# Designing a minibinder against an AraC effector-binding domain

The target is an AraC effector-binding domain-containing protein from Campylobacterales, and the sequence used may be one domain of it. Its site combines helices, strands and loops, with aromatic and aliphatic side chains bordered by acidic ones.

Target sequence: MKVKYLEKFYVAGITIRTNNATELNEETAQIPELWQRYIDESIESKTFNKSNSFAMYGVYNKYEKDVNSDYDYTIGVEVTKPKNAITIEKDKYLVFSKKGEFPDVVIDTWYDVWDYFASENCEYERAYNFDFEKYENEDEVEIYISIL

The binder has 93 residues and meets the site with three helices.

Starting binder: MAKLEELMSEMRKLYRELMEEVEENPDIDEEDLKEMVKKYARKFKEFMEKMAEEIDDDDDDDDDEKSSLYKMAFLAMLAFIQAALALMRQYRR

The two are predicted to dock like this:
């Protein structure tokens, strides 16, 4: 894992507000519907000003308190202009990355995140500003966790 | 269109089955939960791979259809994983 500082950037896509309890119930879960809508409405192909990156982003922000409370979740792609996009502000991140086969690599990388922040050796505290998954290749995931 | 509906139907089915198995095992430890989540995510991957083989067996030479299927399946797999991550976060509380 590495500390990285990022300048602000923009992600265009679709956003929902949810919480873990909502997602645990199939009848109320919103994230599956968000992905279905993204595909069904061809959101990516209708996105203007896409950056040169081919990465897909899953962005968590606007936490009520922390990950165990309400938060926004956005799926989308990086764009070069702020119009019709969320702005991921300039920030400091702890970056966890792993190469491996999907789906295991994603699950394992999130466990690396959780294990690190639960450990007695943790040097950083989560800021809960923006956290995001970046999917650039079919065999790699990066998870950016905002830190104080 | 028909492929997307099949992908989403299978994703919801597998997520429902995962939730049922978790409910039947309320004392599951974290390592076993992690492996259970991986099991269902791999089942979805296998379903997607079977659909991709059906396209390859079709003499239409439809590279665009296969490419579109992989993109849809990748996004649907991410949706499954995100729902399962919510479950795992709840169990770590």
């Amino acid at each position: 894992m590495k500390v990285k500082y990022l300048e602000k950037f923009y992600v265009a896509g679709i956003t929902i507000r949810t919480n873990n309890a909502t997602e645990l119930n199939e009848e109320t879960a919103q994230i599956p519907e968000l992905w279905q809508r993204y595909i069904d409405e061809s959101i990516e192909s209708k996105t203007f000003n896409k950056s040169n990156s081919f990465a897909m982003y899953g962005v968590y922000n606007k936490y009520e308190k922390d990950v165990n409370s309400d938060y926004d979740y956005t799926i989308g792609v990086e764009v070069t202009k702020p119009k019709n996009a969320i702005t991921i502000e300039k920030d400091k991140y702890l970056v966890f990355s792993k190469k491996g086969e999907f789906p295991d690599v994603v699950i394992d990388t999130w466990y690396d995140v959780w294990d690190y922040f639960a450990s007695e050796n943790c040097e950083y505290e989560r800021a809960y500003n923006f956290d995001f998954e970046k999917y650039e290749n079919e065999d790699e995931v990066e998870i950016y966790i905002s830190i104080l | 269109m028909a492929k997307l509906e099949e992908l989403m139907s299978e994703m919801r089915k597998l997520y429902r089955e995962l939730m049922e198995e978790v409910e039947e095992n309320p004392d599951i430890d974290e390592e076993d939960l992690k492996e259970m989540v991986k099991k269902y995510a791999r089942k979805f991957k296998e379903f997607m791979e079977k659909m991709a083989e059906e396209i390859d067996d079709d003499d239409d030479d439809d590279d665009d259809e296969k490419s579109s299927l992989y993109k849809m399946a990748f996004l649907a797999m991410l949706a499954f994983i995100q729902a399962a991550l919510a479950l795992m976060r709840q169990y770590r509380r």

All structures and effects on binding here are computed, and none has been tested experimentally. Each trial changes the template, the best design so far, and is compared with it. Changes come in groups, so individual explanations are inferences.

## The helical face and the acidic rim

Trial 1 makes Met19Tyr in helix 1 and Met72Tyr and Leu75Trp in helix 3. Met19 grazes target Leu24, Met72 touches target Ile39, and Leu75 lies against target Trp35 and Ile39. The variant is inferior by the score. Both tyrosines retain the old partners, and the tryptophan adds target Tyr38 and Met56. The extra contact brings no benefit, perhaps because the rings fit awkwardly.

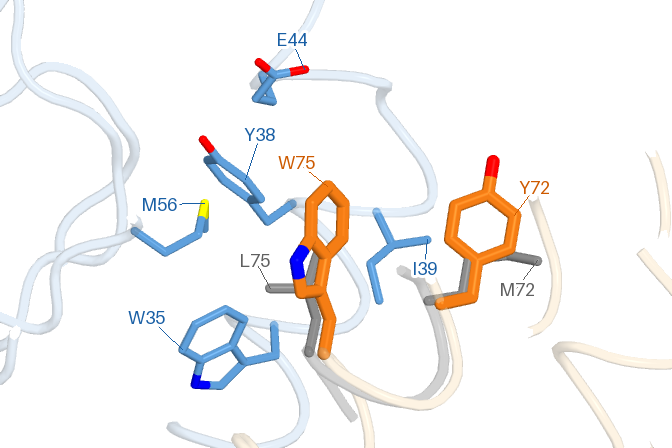
Leu75Trp and Met72Tyr near target Trp35, Tyr38, Ile39 and Met56, with old side chains gray, new ones orange and target residues blue. These views use one predicted model apiece and draw its polar contacts as dashes; the text follows the consensus of the predictions, so the two can differ.

Trial 2 pairs Leu4Glu with Lys38Ala. Leu4, in helix 1, rests on target Ile39 and Asp40, while Lys38, in helix 2, lies along target Asp104 and Ile107 and forms a salt bridge with Asp108. These changes are predicted to diminish binding sharply. The binder cannot be placed reliably, but losing a positive charge and adding a negative one plausibly suits this acidic surface poorly.

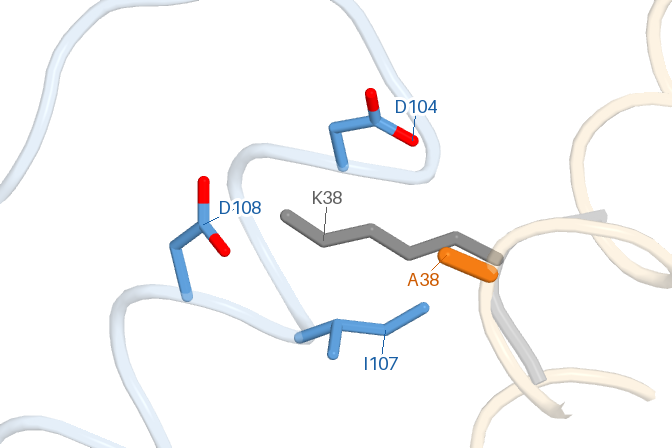
Lys38Ala beside target Asp104, Ile107 and Asp108.

Trial 3 combines Met11Tyr, Arg12Leu and Ile81Phe. Met11 touches target Pro32, Arg12 bonds to target Glu33 and Gln36, and Ile81, in helix 3, contacts target Pro103 and Val106. By the score, the result is far inferior. Tyr11 keeps its partner, Leu12 has no lasting contact, and Phe81 retains only target Val106. A rigid ring may fit that spot less well than an aliphatic chain.

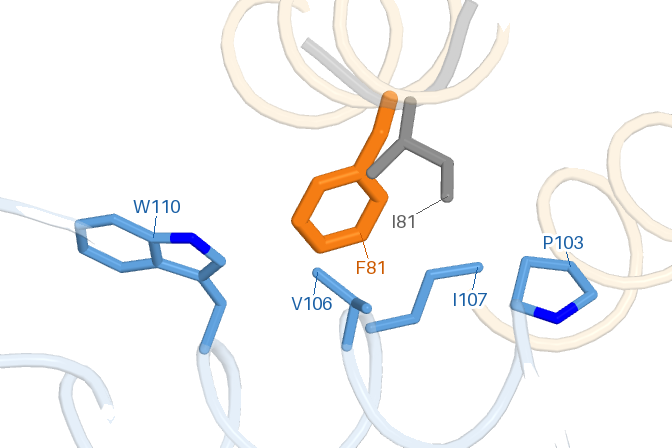
Ile81Phe among target Pro103, Val106, Ile107 and Trp110.

Trial 4 puts Phe74His, Leu78Val and Ala86Ile into helix 3. Phe74 meets target Phe102 and Tyr135, Leu78 meets target Trp35 and Tyr135, and Ala86 sits by target Asn20 and Glu23. A large drop in binding is predicted. No dependable complex emerges, though a more polar ring at 74 and a shorter chain at 78 could both loosen hydrophobic packing.

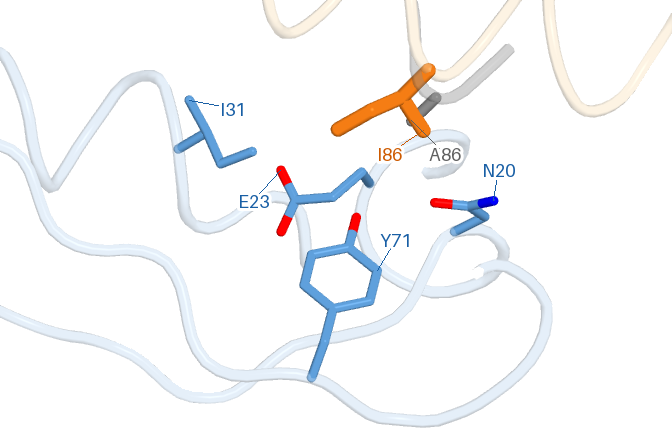
Ala86Ile near target Asn20, Glu23, Ile31 and Tyr71.

Trial 5 brings Arg12Glu, Lys45Phe and Met77Ile. Arg12 forms a salt bridge with target Glu33 and a hydrogen bond to Gln36. Lys45, in helix 2, pairs with target Glu101 and the Phe102 backbone, and Met77 covers target Phe102 and Pro103. Predicted binding is essentially unchanged, and the template stays. Glu12 makes no persistent contact, Phe45 covers target Phe102 and Pro103, and Ile77 keeps Phe102. Either the lost salt bridges matter little or the new packing offsets them.

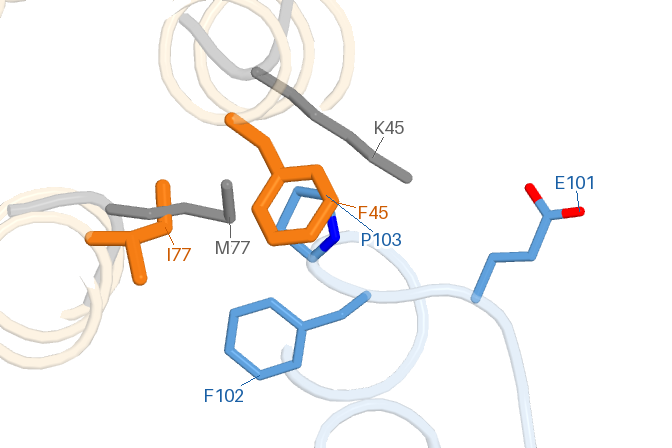
Lys45Phe and Met77Ile beside target Glu101, Phe102 and Pro103.

Trial 6 tests Met8Gln and Arg42Met. Met8 leans on target Gln36, and Arg42 touches target Pro103 while pairing with Asp104. The design proves markedly inferior by the score. Gln8 keeps its partner, but Met42 only brushes target Pro103. The missing salt bridge is a likely cost, although a polar residue at 8 might also unsettle the binder's fold.

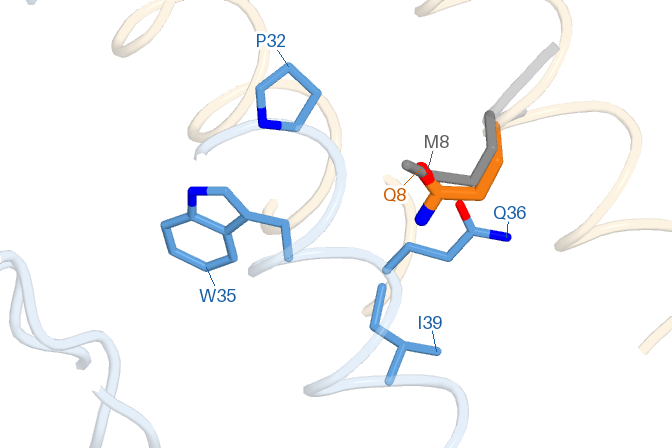
Met8Gln near target Pro32, Trp35, Gln36 and Ile39.

In trial 7, Arg16Ser accompanies Lys34Val. Arg16 forms a salt bridge with target Glu26, and Lys34 forms one with target Asp108 while lying against Tyr111. Together they are predicted to diminish binding. Ser16 hydrogen-bonds to target Glu26 and Val34 still touches target Tyr111, so the partners partly survive, and the lost charge pairing probably explains the decline.

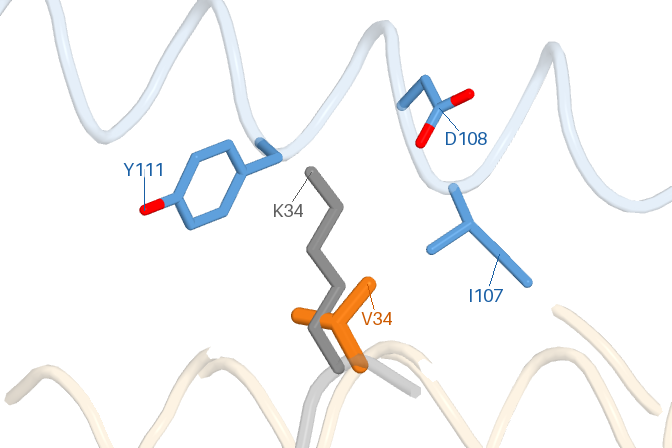
Lys34Val beside target Ile107, Asp108 and Tyr111.

## Helix 3 and the aromatic floor

Trial 8 introduces Glu5Tyr and Leu78Arg. Glu5 just reaches target Gln36, whereas Leu78 contacts target Trp35 and Tyr135. The score rates this variant far inferior. Its position on the target is uncertain, but the arginine is the likelier cause, since burying a charge among hydrophobic side chains is costly.

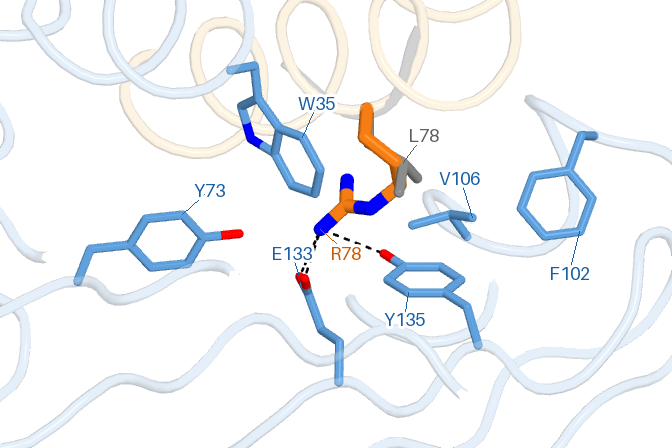
Leu78Arg among target Trp35, Tyr73, Phe102, Val106, Glu133 and Tyr135.

Trial 9 makes Met72Gly, Ala79Leu and Ala86Glu. Met72 touches target Ile39, Ala79 touches target Trp35, and Ala86 adjoins target Asn20 and Glu23. The combination is predicted to boost binding and becomes the template. The binder settles differently, with Leu79 reaching target Ile16, Ile31 and Ile75, Glu86 hydrogen-bonding to target Tyr71, and Gly72 skimming target Trp35. Binder Leu4 moves from target Ile39 to Pro32. Less bulk at 72 may let the leucine enter an aliphatic patch, but no change is tested alone.

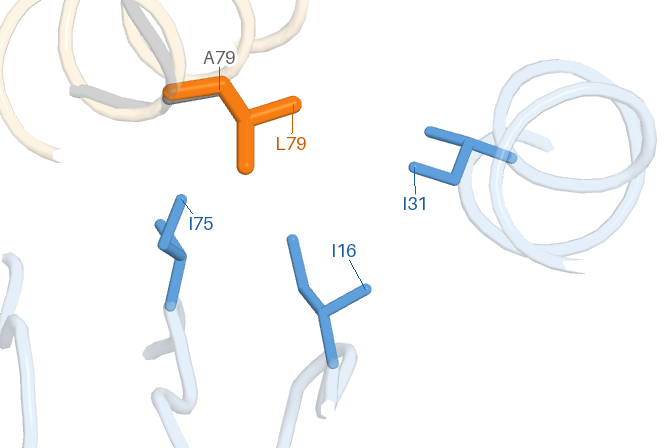
Ala79Leu with target Ile16, Ile31 and Ile75, the old binder laid onto the new pose.

## Helix 1 and the surface around target Pro32

Trial 10 couples Leu4Pro with Gln90Glu. Leu4 now rests on target Pro32 and Trp35, and Gln90, late in helix 3, has no regular partner. This pair is inferior by the score. Pro4 keeps only target Trp35, Glu90 remains unengaged, and the binder moves, taking its Met1 and Glu5 off target Pro32. Proline may disturb the start of the helix while covering less surface than leucine.

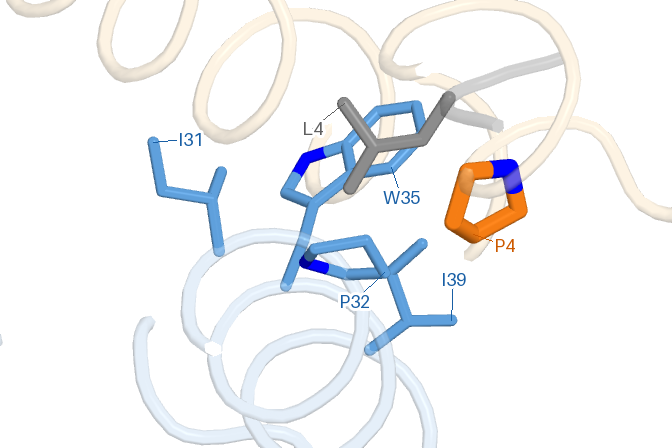
Leu4Pro near target Ile31, Pro32, Trp35 and Ile39.

Trial 11 combines Leu4Pro with Arg12Lys and Ala83Leu. Leu4 contacts target Pro32 and Trp35, Arg12 touches target Leu24 and hydrogen-bonds to the Thr28 backbone, and Ala83 grazes target Thr22. Predicted binding is greatly diminished. In a displaced binder, Pro4 meets target Ile39, while Lys12 and Leu83 make only glancing contacts. The amino terminus again leaves target Pro32, and the lost backbone bond or added bulk at 83 may compound the effect.

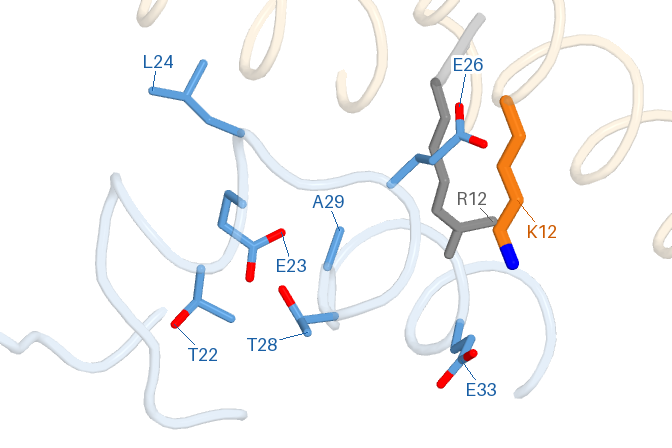
Arg12Lys near target Leu24, Glu26, Thr28 and Glu33.

Trial 12 makes Glu5Ser and Tyr15Arg. Glu5 lies against target Pro32, and Tyr15 lightly touches target Thr22. The variant comes out far inferior by the score. Ser5 loses contact and Arg15 meets target Leu24. The binder also shifts, pulling its Met1 and Met8 from target Pro32 and Ile31 and bringing its Glu30 near the like charge of target Asp115. That rearrangement may be the cost, though the contacts do not reveal its cause.

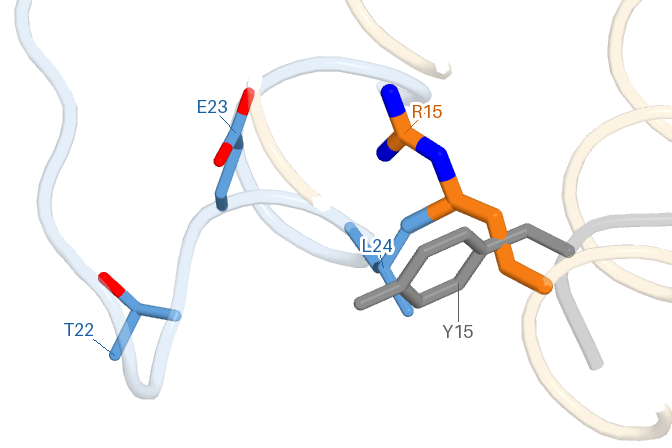
Tyr15Arg beside target Thr22, Glu23 and Leu24.

## The middle of helix 3 and its neighbors

Trial 13 changes adjacent residues, Ile81Leu and Gln82Phe. Ile81 touches target Val106, while Gln82 hydrogen-bonds to target Tyr60 and Tyr71 and contacts Tyr73. The result is superior by the score, and both changes enter the template. Leu81 spans target Phe102, Pro103, Val106 and Ile107. Phe82 nestles among the three target tyrosines and Ile16, Thr18 and Ala21. Fuller hydrophobic packing apparently outweighs the lost hydrogen bonds, though the two contributions cannot be separated.

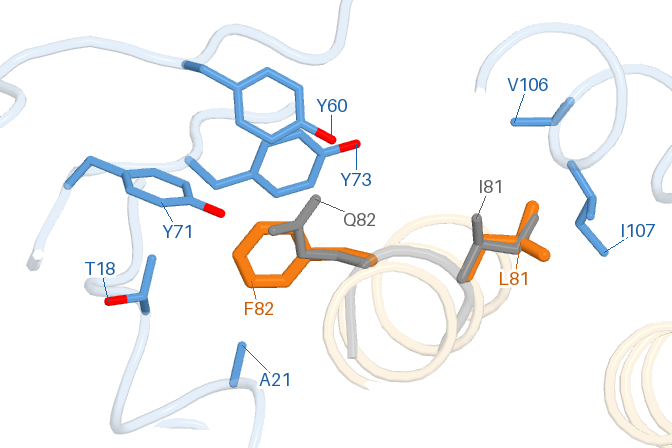
Gln82Phe and Ile81Leu among target Tyr60, Tyr71, Tyr73, Val106 and Ile107.

Trial 14 tries Lys38Tyr, Phe74Trp and Leu81Phe. Lys38 contacts target Asp104, Ile107 and Asp108, Phe74 meets target Met56, Phe102 and Tyr135, and Leu81 spans target Phe102, Pro103, Val106 and Ile107. The set is predicted to diminish binding severely. The model finds no trustworthy placement. Larger rings may crowd filled spaces, and tyrosine cannot replace the salt bridge.

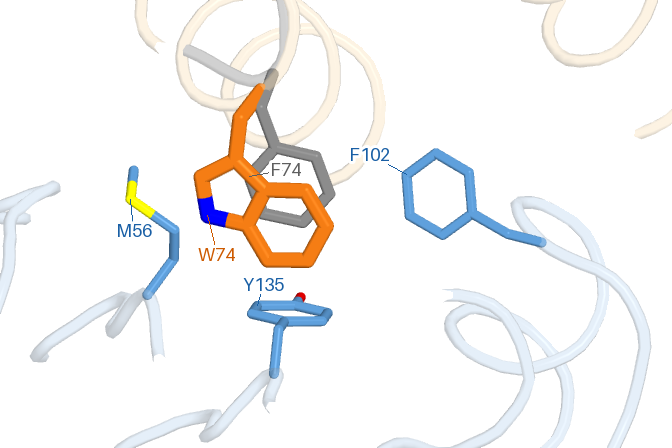
Phe74Trp near target Met56, Phe102 and Tyr135, the variant laid onto the earlier design's pose.

Trial 15 makes Lys38Glu, Phe74Met and Leu75Gln. Lys38 pairs with target Asp108, Phe74 contacts target Met56, Phe102 and Tyr135, and Leu75 touches target Ile31, Trp35 and Ile75. By the score, this design is far inferior. The complex is too uncertain to read, but Glu38 would face like charges, Met74 gives up an aromatic ring, and Gln75 would put an amide in hydrophobic surroundings.

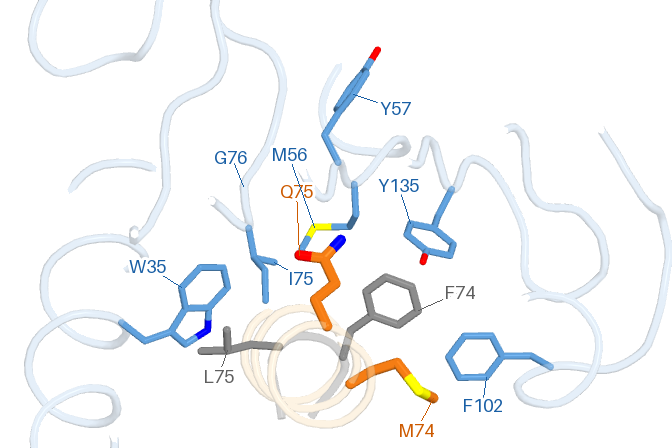
Leu75Gln and Phe74Met near target Trp35, Met56, Ile75, Phe102 and Tyr135, the variant laid onto the earlier design's pose.

Trial 16 combines Leu78Tyr, Phe82Trp and Leu85Met. Leu78 touches target Ile75 and Tyr135, Phe82 occupies the target's tyrosine-lined pocket, and Leu85 meets target Trp110 and Trp114. The prediction is for much diminished binding. Tyr78 hydrogen-bonds to target Glu133 but leaves Ile75, and Met85 adds target Ile107. Trp82 hydrogen-bonds to target Tyr60 and gains Glu23 and Ile31, but loses Ile16, Thr18, Ala21 and Tyr73. The binder shifts, suggesting that the larger rings keep helix 3 from seating as before.

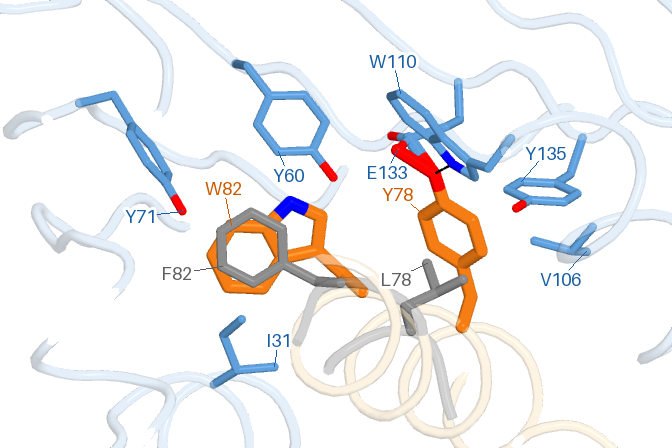
Phe82Trp and Leu78Tyr among target Ile31, Tyr60, Tyr71, Glu133 and Tyr135.

## The complete interface

The best design comes from trial 13 and carries Met72Gly, Ala79Leu, Ile81Leu, Gln82Phe and Ala86Glu. It is far superior to the start by the score, and its interface is predicted with confidence.

Final binder: MAKLEELMSEMRKLYRELMEEVEENPDIDEEDLKEMVKKYARKFKEFMEKMAEEIDDDDDDDDDEKSSLYKGAFLAMLLFLFAALELMRQYRR

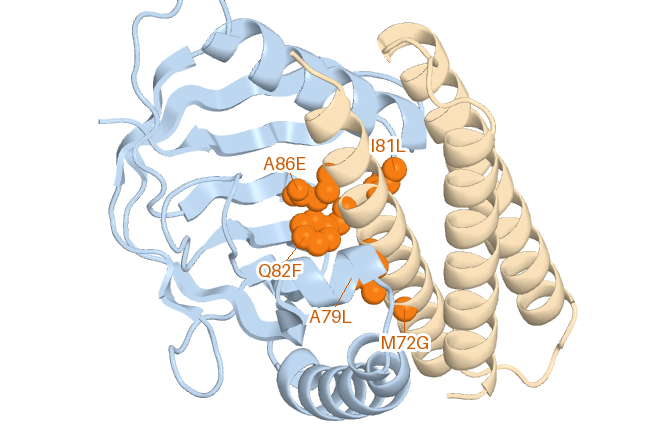
The final complex, with the target pale blue, the binder pale orange and side chains that differ from the start as orange spheres.

The predictions favor a closely fitted hydrophobic face on binder helix 3: phenylalanine at 74 and 82, and leucine at 75, 78, 79, 81 and 85. Leu79 meets the target's isoleucines, Phe82 fills its tyrosine-lined pocket, and Leu85 lies against its tryptophans. The favored design also has a minimal residue at 72 and a hydrogen-bond acceptor at 86 for target Tyr71.

On helix 2, the predictions favor long, positive side chains at 34, 38 and 42, facing target Asp104 and Asp108, while position 45 appears more tolerant. On helix 1, they favor keeping Leu4 and its neighbors against target Pro32.

The changes to avoid, judging from grouped trials, are proline at 4, loss of those helix 2 charges, polar or charged residues in the hydrophobic face, and larger rings at 74, 75, 78, 81 or 82.